The target was a bacterial DUF366 domain-containing protein, and the starting design was a nanobody (VHH) of 125 residues. Every structure and binding effect described here was predicted by computation, not measured.

Target sequence: MRTLVSLEPRLDYVGIQLRPHFIRERFGLKGDAAVVFRGACRVEGTALVDLEDREAGAFIASNDMLHLMLERFEPDLPRMVMLQRLLADLVASRVRASVPEKAAVVRRDGDDVFVGDGKLTVSIATVSPVSGLIHLGVNVDDRDTPVTTAALDPLGIPVASFAQGLVDDLVHELDGIADAVSKVRPAHGGGDAG

Starting nanobody: EVQLVESGGGLVQPGGSLRLSCAASGFTISNALMAWFRQAPGKEREGVSGILVKSGATYYADSVKGRFTISSDNAKNTVYLQMNSLRPEDTAVYYCARAKGHIIRLKSTDGIAYWGKGTLVTVSS

This is the structural model for those sequences.
Amino acid sequence: MRTLVSLEPRLDYVGIQLRPHFIRERFGLKGDAAVVFRGACRVEGTALVDLEDREAGAFIASNDMLHLMLERFEPDLPRMVMLQRLLADLVASRVRASVPEKAAVVRRDGDDVFVGDGKLTVSIATVSPVSGLIHLGVNVDDRDTPVTTAALDPLGIPVASFAQGLVDDLVHELDGIADAVSKVRPAHGGGDAG
Amino acid sequence: EVQLVESGGGLVQPGGSLRLSCAASGFTISNALMAWFRQAPGKEREGVSGILVKSGATYYADSVKGRFTISSDNAKNTVYLQMNSLRPEDTAVYYCARAKGHIIRLKSTDGIAYWGKGTLVTVSS
Repeated sequence: MRTLVSLEPRLDYVGIQLRPHFIRERFGLKGDAAVVFRGACRVEGTALVDLEDREAGAFIASNDMLHLMLERFEPDLPRMVMLQRLLADLVASRVRASVPEKAAVVRRDGDDVFVGDGKLTVSIATVSPVSGLIHLGVNVDDRDTPVTTAALDPLGIPVASFAQGLVDDLVHELDGIADAVSKVRPAHGGGDAG
Repeated sequence: EVQLVESGGGLVQPGGSLRLSCAASGFTISNALMAWFRQAPGKEREGVSGILVKSGATYYADSVKGRFTISSDNAKNTVYLQMNSLRPEDTAVYYCARAKGHIIRLKSTDGIAYWGKGTLVTVSS
């Protein structure tokens, strides 16, 4: 998987970026790729992918987030949902390592990461005709924002090193998965080697 | 302690206008996701409009879009709702709200941290 961390210039996430070939067209990364950029978040109306949020008339907004976008050219929604949760766990693990005094209150619940009662992340997994897609947003600055959020700046976590570390952890996990797939044989294949 | 105090409600004829104000204390609205909700008699409380104050990004229920305008004034720590072309179905108690997180839902009060006491708007001939 090709990766890029591109925190400047800022790029706002409005939901329309969650589409096939966005990473290639905007960042020049061909094939399976992940990119991290930084900017505001504003998602509403037809840009909402989650059906419960659409039904509830949700408006998602934040002033400052890291945005991880991932595209994999195999449209397999169950796999993308599993990868979304793995990615959320990678976020949680990196937060625990970065702020050990808060490790006991860092938790993943489904596709969400919390520090205490504060929600650190938003994310969605979906598919296009040609690819699986993930957006994961991580709050950077919430000092004057909602009382029930968590964010990297108040936790004292350097944003650039967090972004690069998250991408490196993701690549390491994906490489390990590819290796594991390539070295197993079918269970109980009647003694056949293959 | 966080307080949200609404004002500007009253009786108005159909087609009229009102401007609601929400004075906030105990926090600075500058980075907050702020909203107006309303509750008509016998109905559940519903979202009307929201604003992410710092960026000025706004959101409206379809029933009020084009007629209502949400705005803010950081110097006064105040959020406004300008209501034009008022209809009898706009009759409700209007509540100022501050979101817990990054999401306002029009059809749910989930995700709201603080509520004002409300101001009554009556649209009647």

Residues are numbered sequentially along each chain, without an antibody scheme, and belong to the nanobody unless marked as the target's.

CDR3 ran along a target strand, with H102, I104, L106 and K107 making backbone hydrogen bonds to target A61, F59, G57 and A56. R105 formed a salt bridge with target D53, while R98, K100 and Y114 met the target loop from P146 to T148. L33 of CDR1 rested against target F59, and CDR2 covered target R42, E44 and A61 to N63. This design was the first incumbent, the running best on which each candidate was built and against which it was judged.

## Candidate 1

Y59E, R98P, R105P and L106F were together predicted to be neutral, and the incumbent stayed. In CDR2, E59 lost the tyrosine's hydrogen bond to target G57 and brought a negative charge near target E44. In CDR3, P105 gave up the salt bridge, P98 still touched target P146, and F106 kept its backbone bonds. New contacts, from F27 to target P146 and I104 to target F59, may have offset the losses.

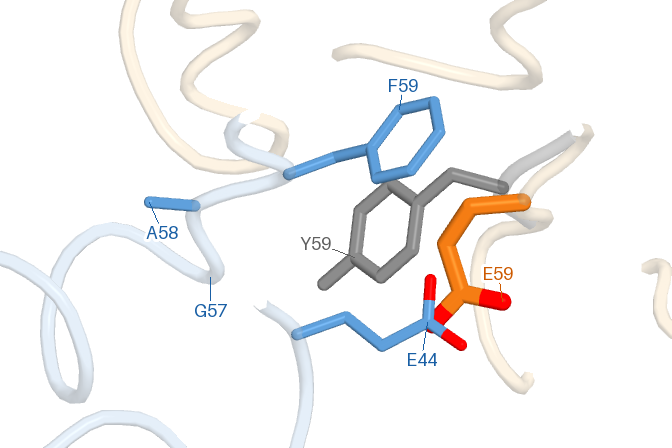
Y59E beside target E44, G57, A58 and F59, with the old side chain gray, the new one orange and target residues blue. Throughout, dashed lines are the polar contacts of just the one model drawn; the text goes by what most predictions agree on, which may be fewer bonds.

## Candidate 2

With K54R, I104V, L106R and K107L, the nanobody was expected to be a weaker binder. R54 in CDR2 still touched target N63 but sat near the like charge of target R143. The CDR3 backbone pairing survived, although L107 lost the lysine's hydrogen bond to the backbone of target E55. Repulsion or the missing bond could have contributed.

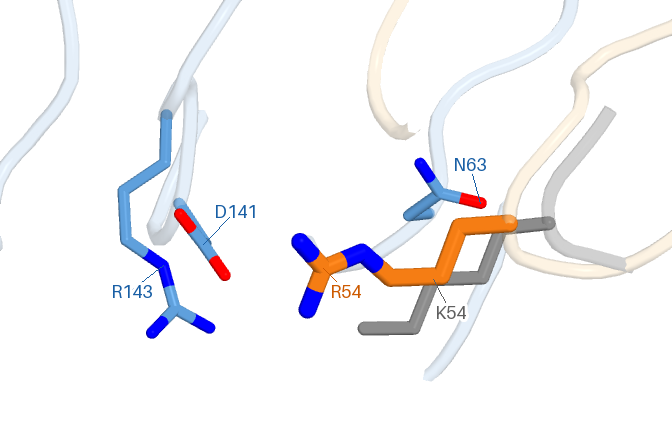
K54R with target N63, D141 and R143.

## Candidate 3

Y59N, A99Y, K100W and R105H were strongly disfavored by the calculation. No reliable binding arrangement emerged, so the new contacts were unknown. The swaps put large rings beside the target's P146 to T148 loop and replaced the residues bonded to target G57 and D53. Crowding and lost bonds were both plausible causes.

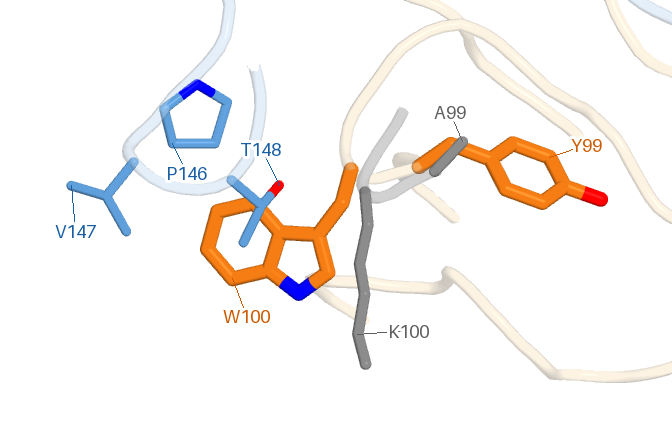
K100W and A99Y with target P146, V147 and T148.

## Candidate 4

For Y59T, I103F, I104A and K107I, the predicted effect was strongly negative. The nanobody could not be placed with confidence. I103 had lain against target I60, I104 had paired with target F59, and K107 had bonded to target E55 and A56, so changing them together may have unsettled the strand pairing.

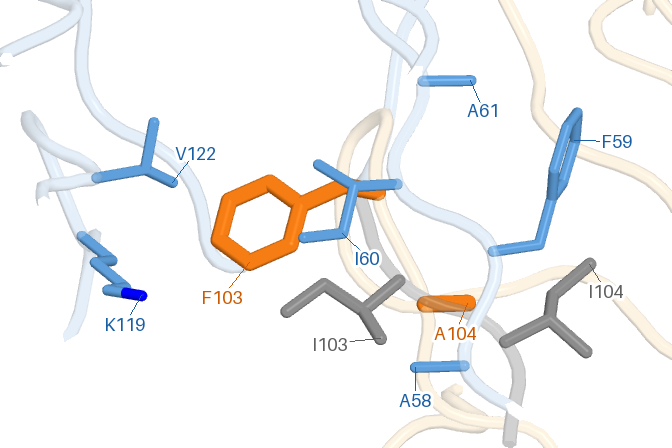
I103F and I104A overlaid on the incumbent's pose, with target A58 to A61, K119 and V122.

## Candidate 5

A99L, G101F, R105W and L106G, all in CDR3, were predicted to be highly deleterious. The binding geometry was left uncertain. A99 and G101 had only grazed the target loop around P146 and T148, perhaps with little room for more bulk. Glycine at 106 could also have loosened a segment paired with target A56 and G57.

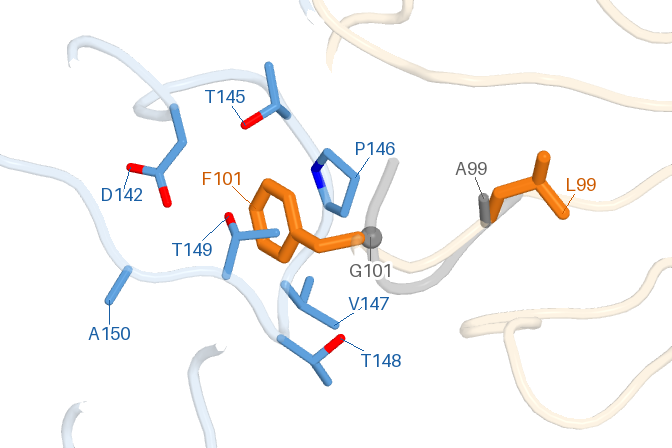
G101F and A99L superimposed on the incumbent's pose, with target D142 and T145 to A150.

## Candidate 6

The single swap H102P was strongly favored by the calculation and became the incumbent. P102 kept the backbone bond to target A61 and added contact with target M65. Nearby, K100 left target T148 for a backbone bond with target K119, which I103 now touched too. Proline can still accept a hydrogen bond through its carbonyl, and its ring probably stiffened CDR3 in a suitable shape while offering methionine a nonpolar surface.

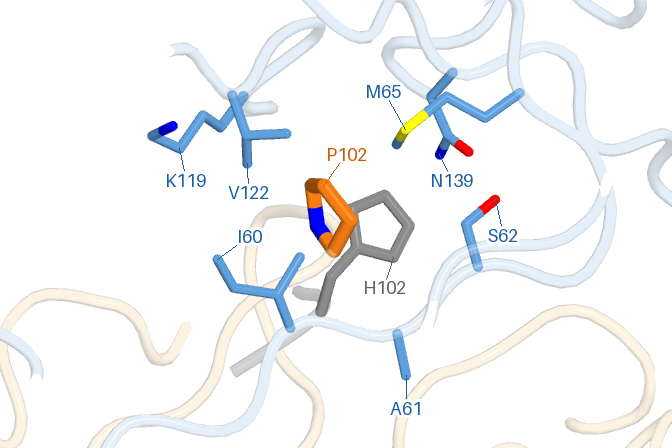
H102P among target I60, A61, S62, M65, K119, V122 and N139.

## Candidate 7

S30R, A57I, L106F and G111D gave an expected stronger binder, and all were carried forward. I57 in CDR2 leaned on target R42 and F59, where alanine had only brushed R42. F106 also reached target F59, and I103 gained target V122. R30 in CDR1 remained marginal, and D111 made no lasting contact. Fuller burial of the target's phenylalanine may have outweighed R105 losing its salt bridge and approaching the positive target K119, but no swap was tested alone.

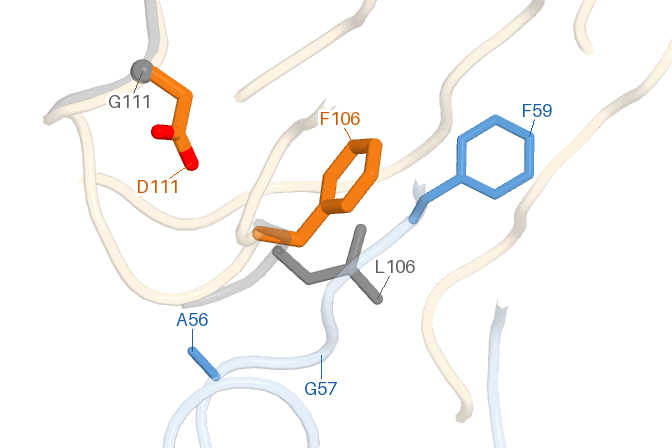
L106F and G111D with target A56, G57 and F59.

## Candidate 8

The predicted effect of A32G with T109D was negative. Neither position, in CDR1 and CDR3 respectively, held a steady target contact before or after. F106 lost target F59 while Y59 gained target E44, hinting at a shift in the loops, but direct contacts did not explain the result.

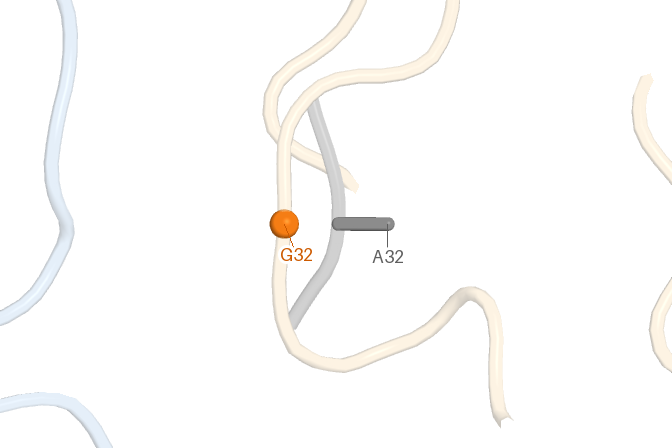
A32G, with no target residue near enough to be drawn.

## Candidate 9

I57Y, R98N, K100Y and R105F were expected to make a much weaker binder. Y57 added contact with target A61 and a hydrogen bond to target E44, and F105 lay against target D53, A56 and A58. However, N98 lost the arginine's bond to target T149, and Y100 traded the backbone bond with target K119 for contact with target D117 and T148. K107 also released target E55. The added aromatic surface apparently could not replace these CDR3 bonds.

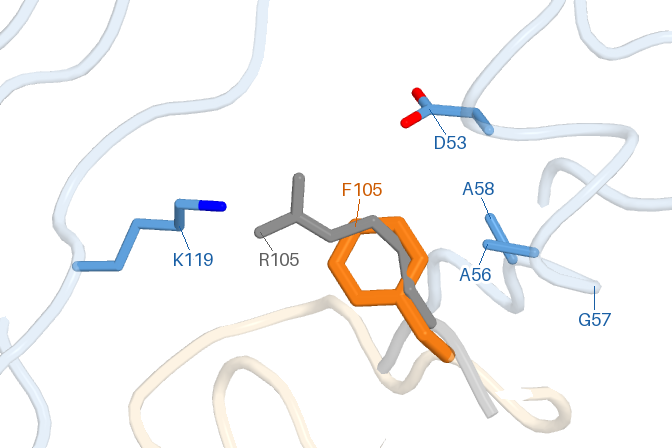
R105F with target D53, A56, G57, A58 and K119.

## Candidate 10

On its own, I104Q was predicted to be severely deleterious, leaving no dependable model of the complex. I104 had bonded to target F59 through its backbone, which glutamine could in principle also do, so the side chain evidently mattered. Isoleucine favors an extended strand and suits an aromatic neighbor, and a flexible polar residue may have served neither purpose.

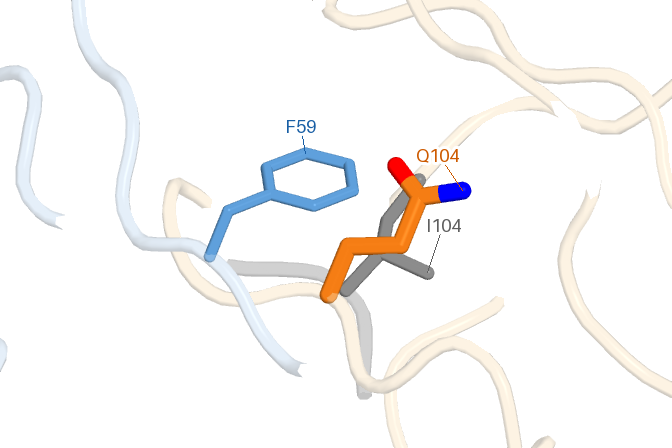
I104Q next to target F59.

## Candidate 11

T28S in CDR1 was predicted to be neutral and was not kept. Threonine had skimmed target D144 and T145, and serine skimmed only D144. A methyl group at this edge of the interface seemed to count for little.

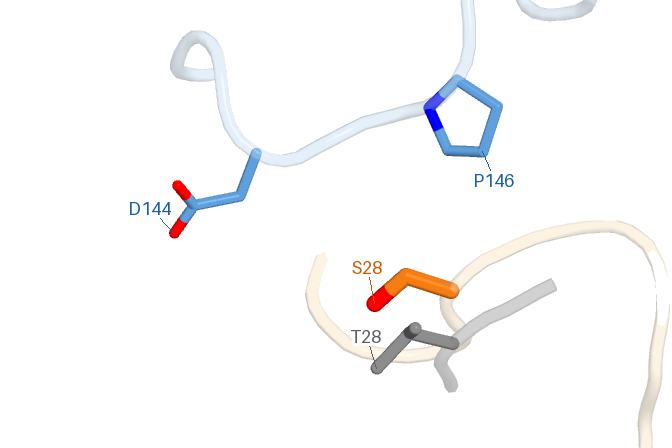
T28S with target D144 and P146.

## Candidate 12

The calculation heavily disfavored Y59P, P102K, K107P and Y114F. No trustworthy placement was found. Y59 had rested on target F59, whereas Y114 had no steady contact. K102 removed the proline beside target M65, and P107 had neither a backbone NH nor an amine to donate hydrogen bonds near target E55 and A56. Both ends of the paired segment may have suffered.

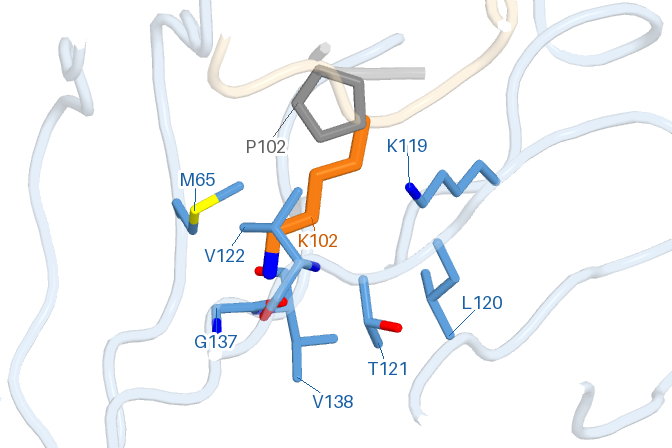
P102K laid over the incumbent's pose, with target M65, K119 to V122, G137 and V138.

## Candidate 13

L33S, S55G, G101S and K107I had a large negative predicted effect. How this candidate would sit was unresolved. S55 and G101 had been only lightly in touch with target N63 and K119. Likelier causes were the loss of L33's nonpolar cover on target F59 and of K107's bond to target E55.

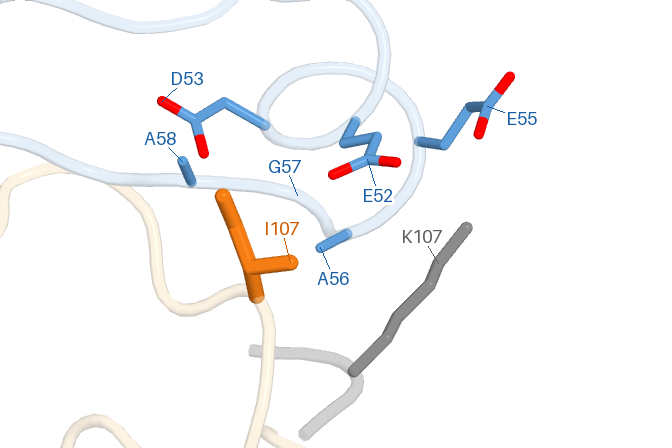
K107I mapped onto the incumbent's pose, with target E52, D53 and E55 to A58.

## Candidate 14

I57W with I103M was predicted to be beneficial, and the pair entered the incumbent. W57 kept target R42 and F59 and extended to target A61, a broad surface that plausibly suited an indole ring. M103 kept target I60 and reached target D53, giving up target A58, K119 and V122. I104 now lay against target F59, Y59 touched target E44, and R105 was clear of target K119. The credit could not be divided between the swaps.

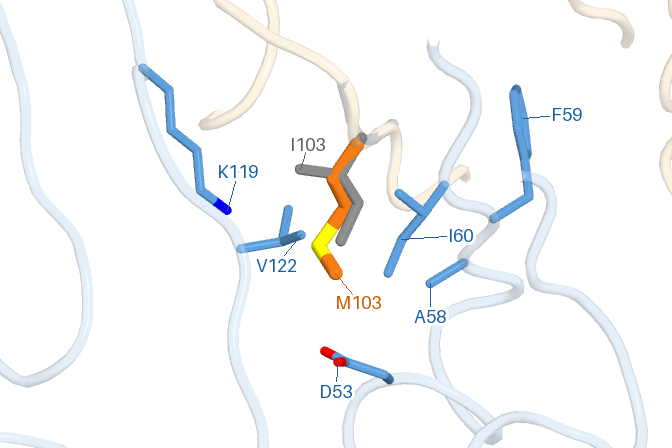
I103M with target D53, A58, F59, I60, K119 and V122.

## Candidate 15

With F106R and K107G, a much weaker binder was expected. Both positions retained backbone bonds to target A56. However, R106 lost the ring's contact with target F59, and G107 lost both the bond to target E55 and the side-chain contact with target A56. Backbone pairing alone appeared insufficient here.

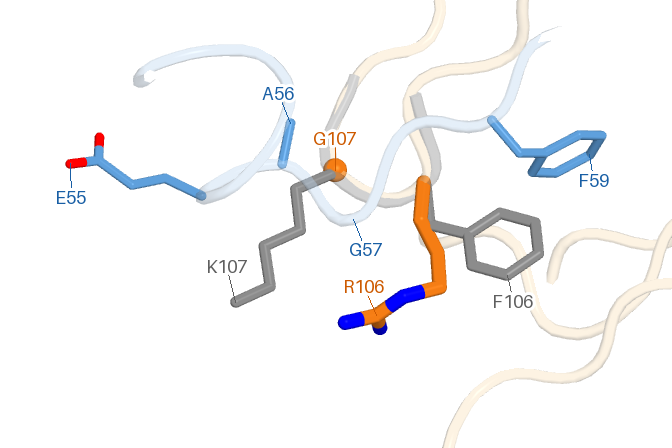
F106R and K107G with target E55, A56, G57 and F59.

## Candidate 16

P102Q and K107N were sharply disfavored by the calculation. Q102 kept target A61 and M65, added target I60 and V122, and bonded to the backbone of target T121. N107 still touched target A56 but lost its bonds to that residue and to target E55. Those losses, or the removal of proline's rigidity, may have outweighed the extra contacts.

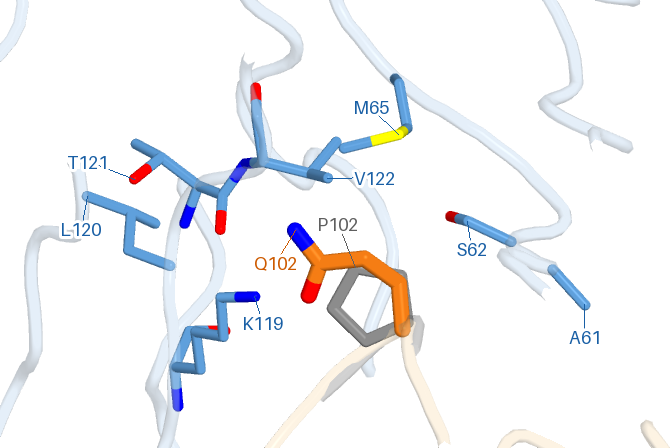
P102Q with target A61, S62, M65 and K119 to V122.

## The final design and what the target wants

Candidate 14 was the best overall, carrying S30R, A57W, H102P, I103M, L106F and G111D. It was expected to be a much stronger binder than the start, and its interface was modelled with confidence.

Final nanobody: EVQLVESGGGLVQPGGSLRLSCAASGFTIRNALMAWFRQAPGKEREGVSGILVKSGWTYYADSVKGRFTISSDNAKNTVYLQMNSLRPEDTAVYYCARAKGPMIRFKSTDDIAYWGKGTLVTVSS

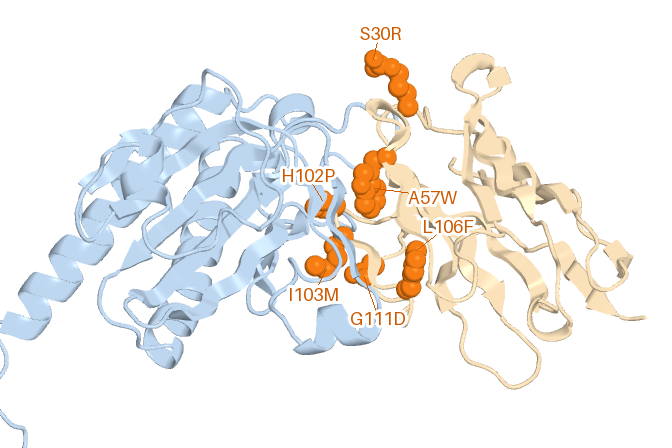
The final complex, with the target pale blue, the nanobody pale orange and side chains that differ from the start as orange spheres.

The predictions favored a CDR3 whose backbone paired with target A56, F59 and A61 and, through K100, with target K119. The clearest preferences, each shown by a single swap, were proline over histidine at 102, beside target M65, and isoleucine over glutamine at 104. They also favored designs that surrounded target F59 with nonpolar and aromatic side chains, here L33, W57, Y59, I104 and F106, and held methionine at 103 against target I60, although that evidence came from combined swaps.

Lysine at 107, bonded to the backbone of target E55, looked worth keeping: every candidate that replaced it fared worse, though each carried other swaps. With the same caveat, the predictions argued against large rings at 99 to 101, arginine or glycine at 106, and losing the proline at 102. The R105 salt bridge appeared dispensable, and position 28 tolerated serine. Extra contacts were generally not favored when they came at the cost of CDR3's hydrogen bonds to the target backbone.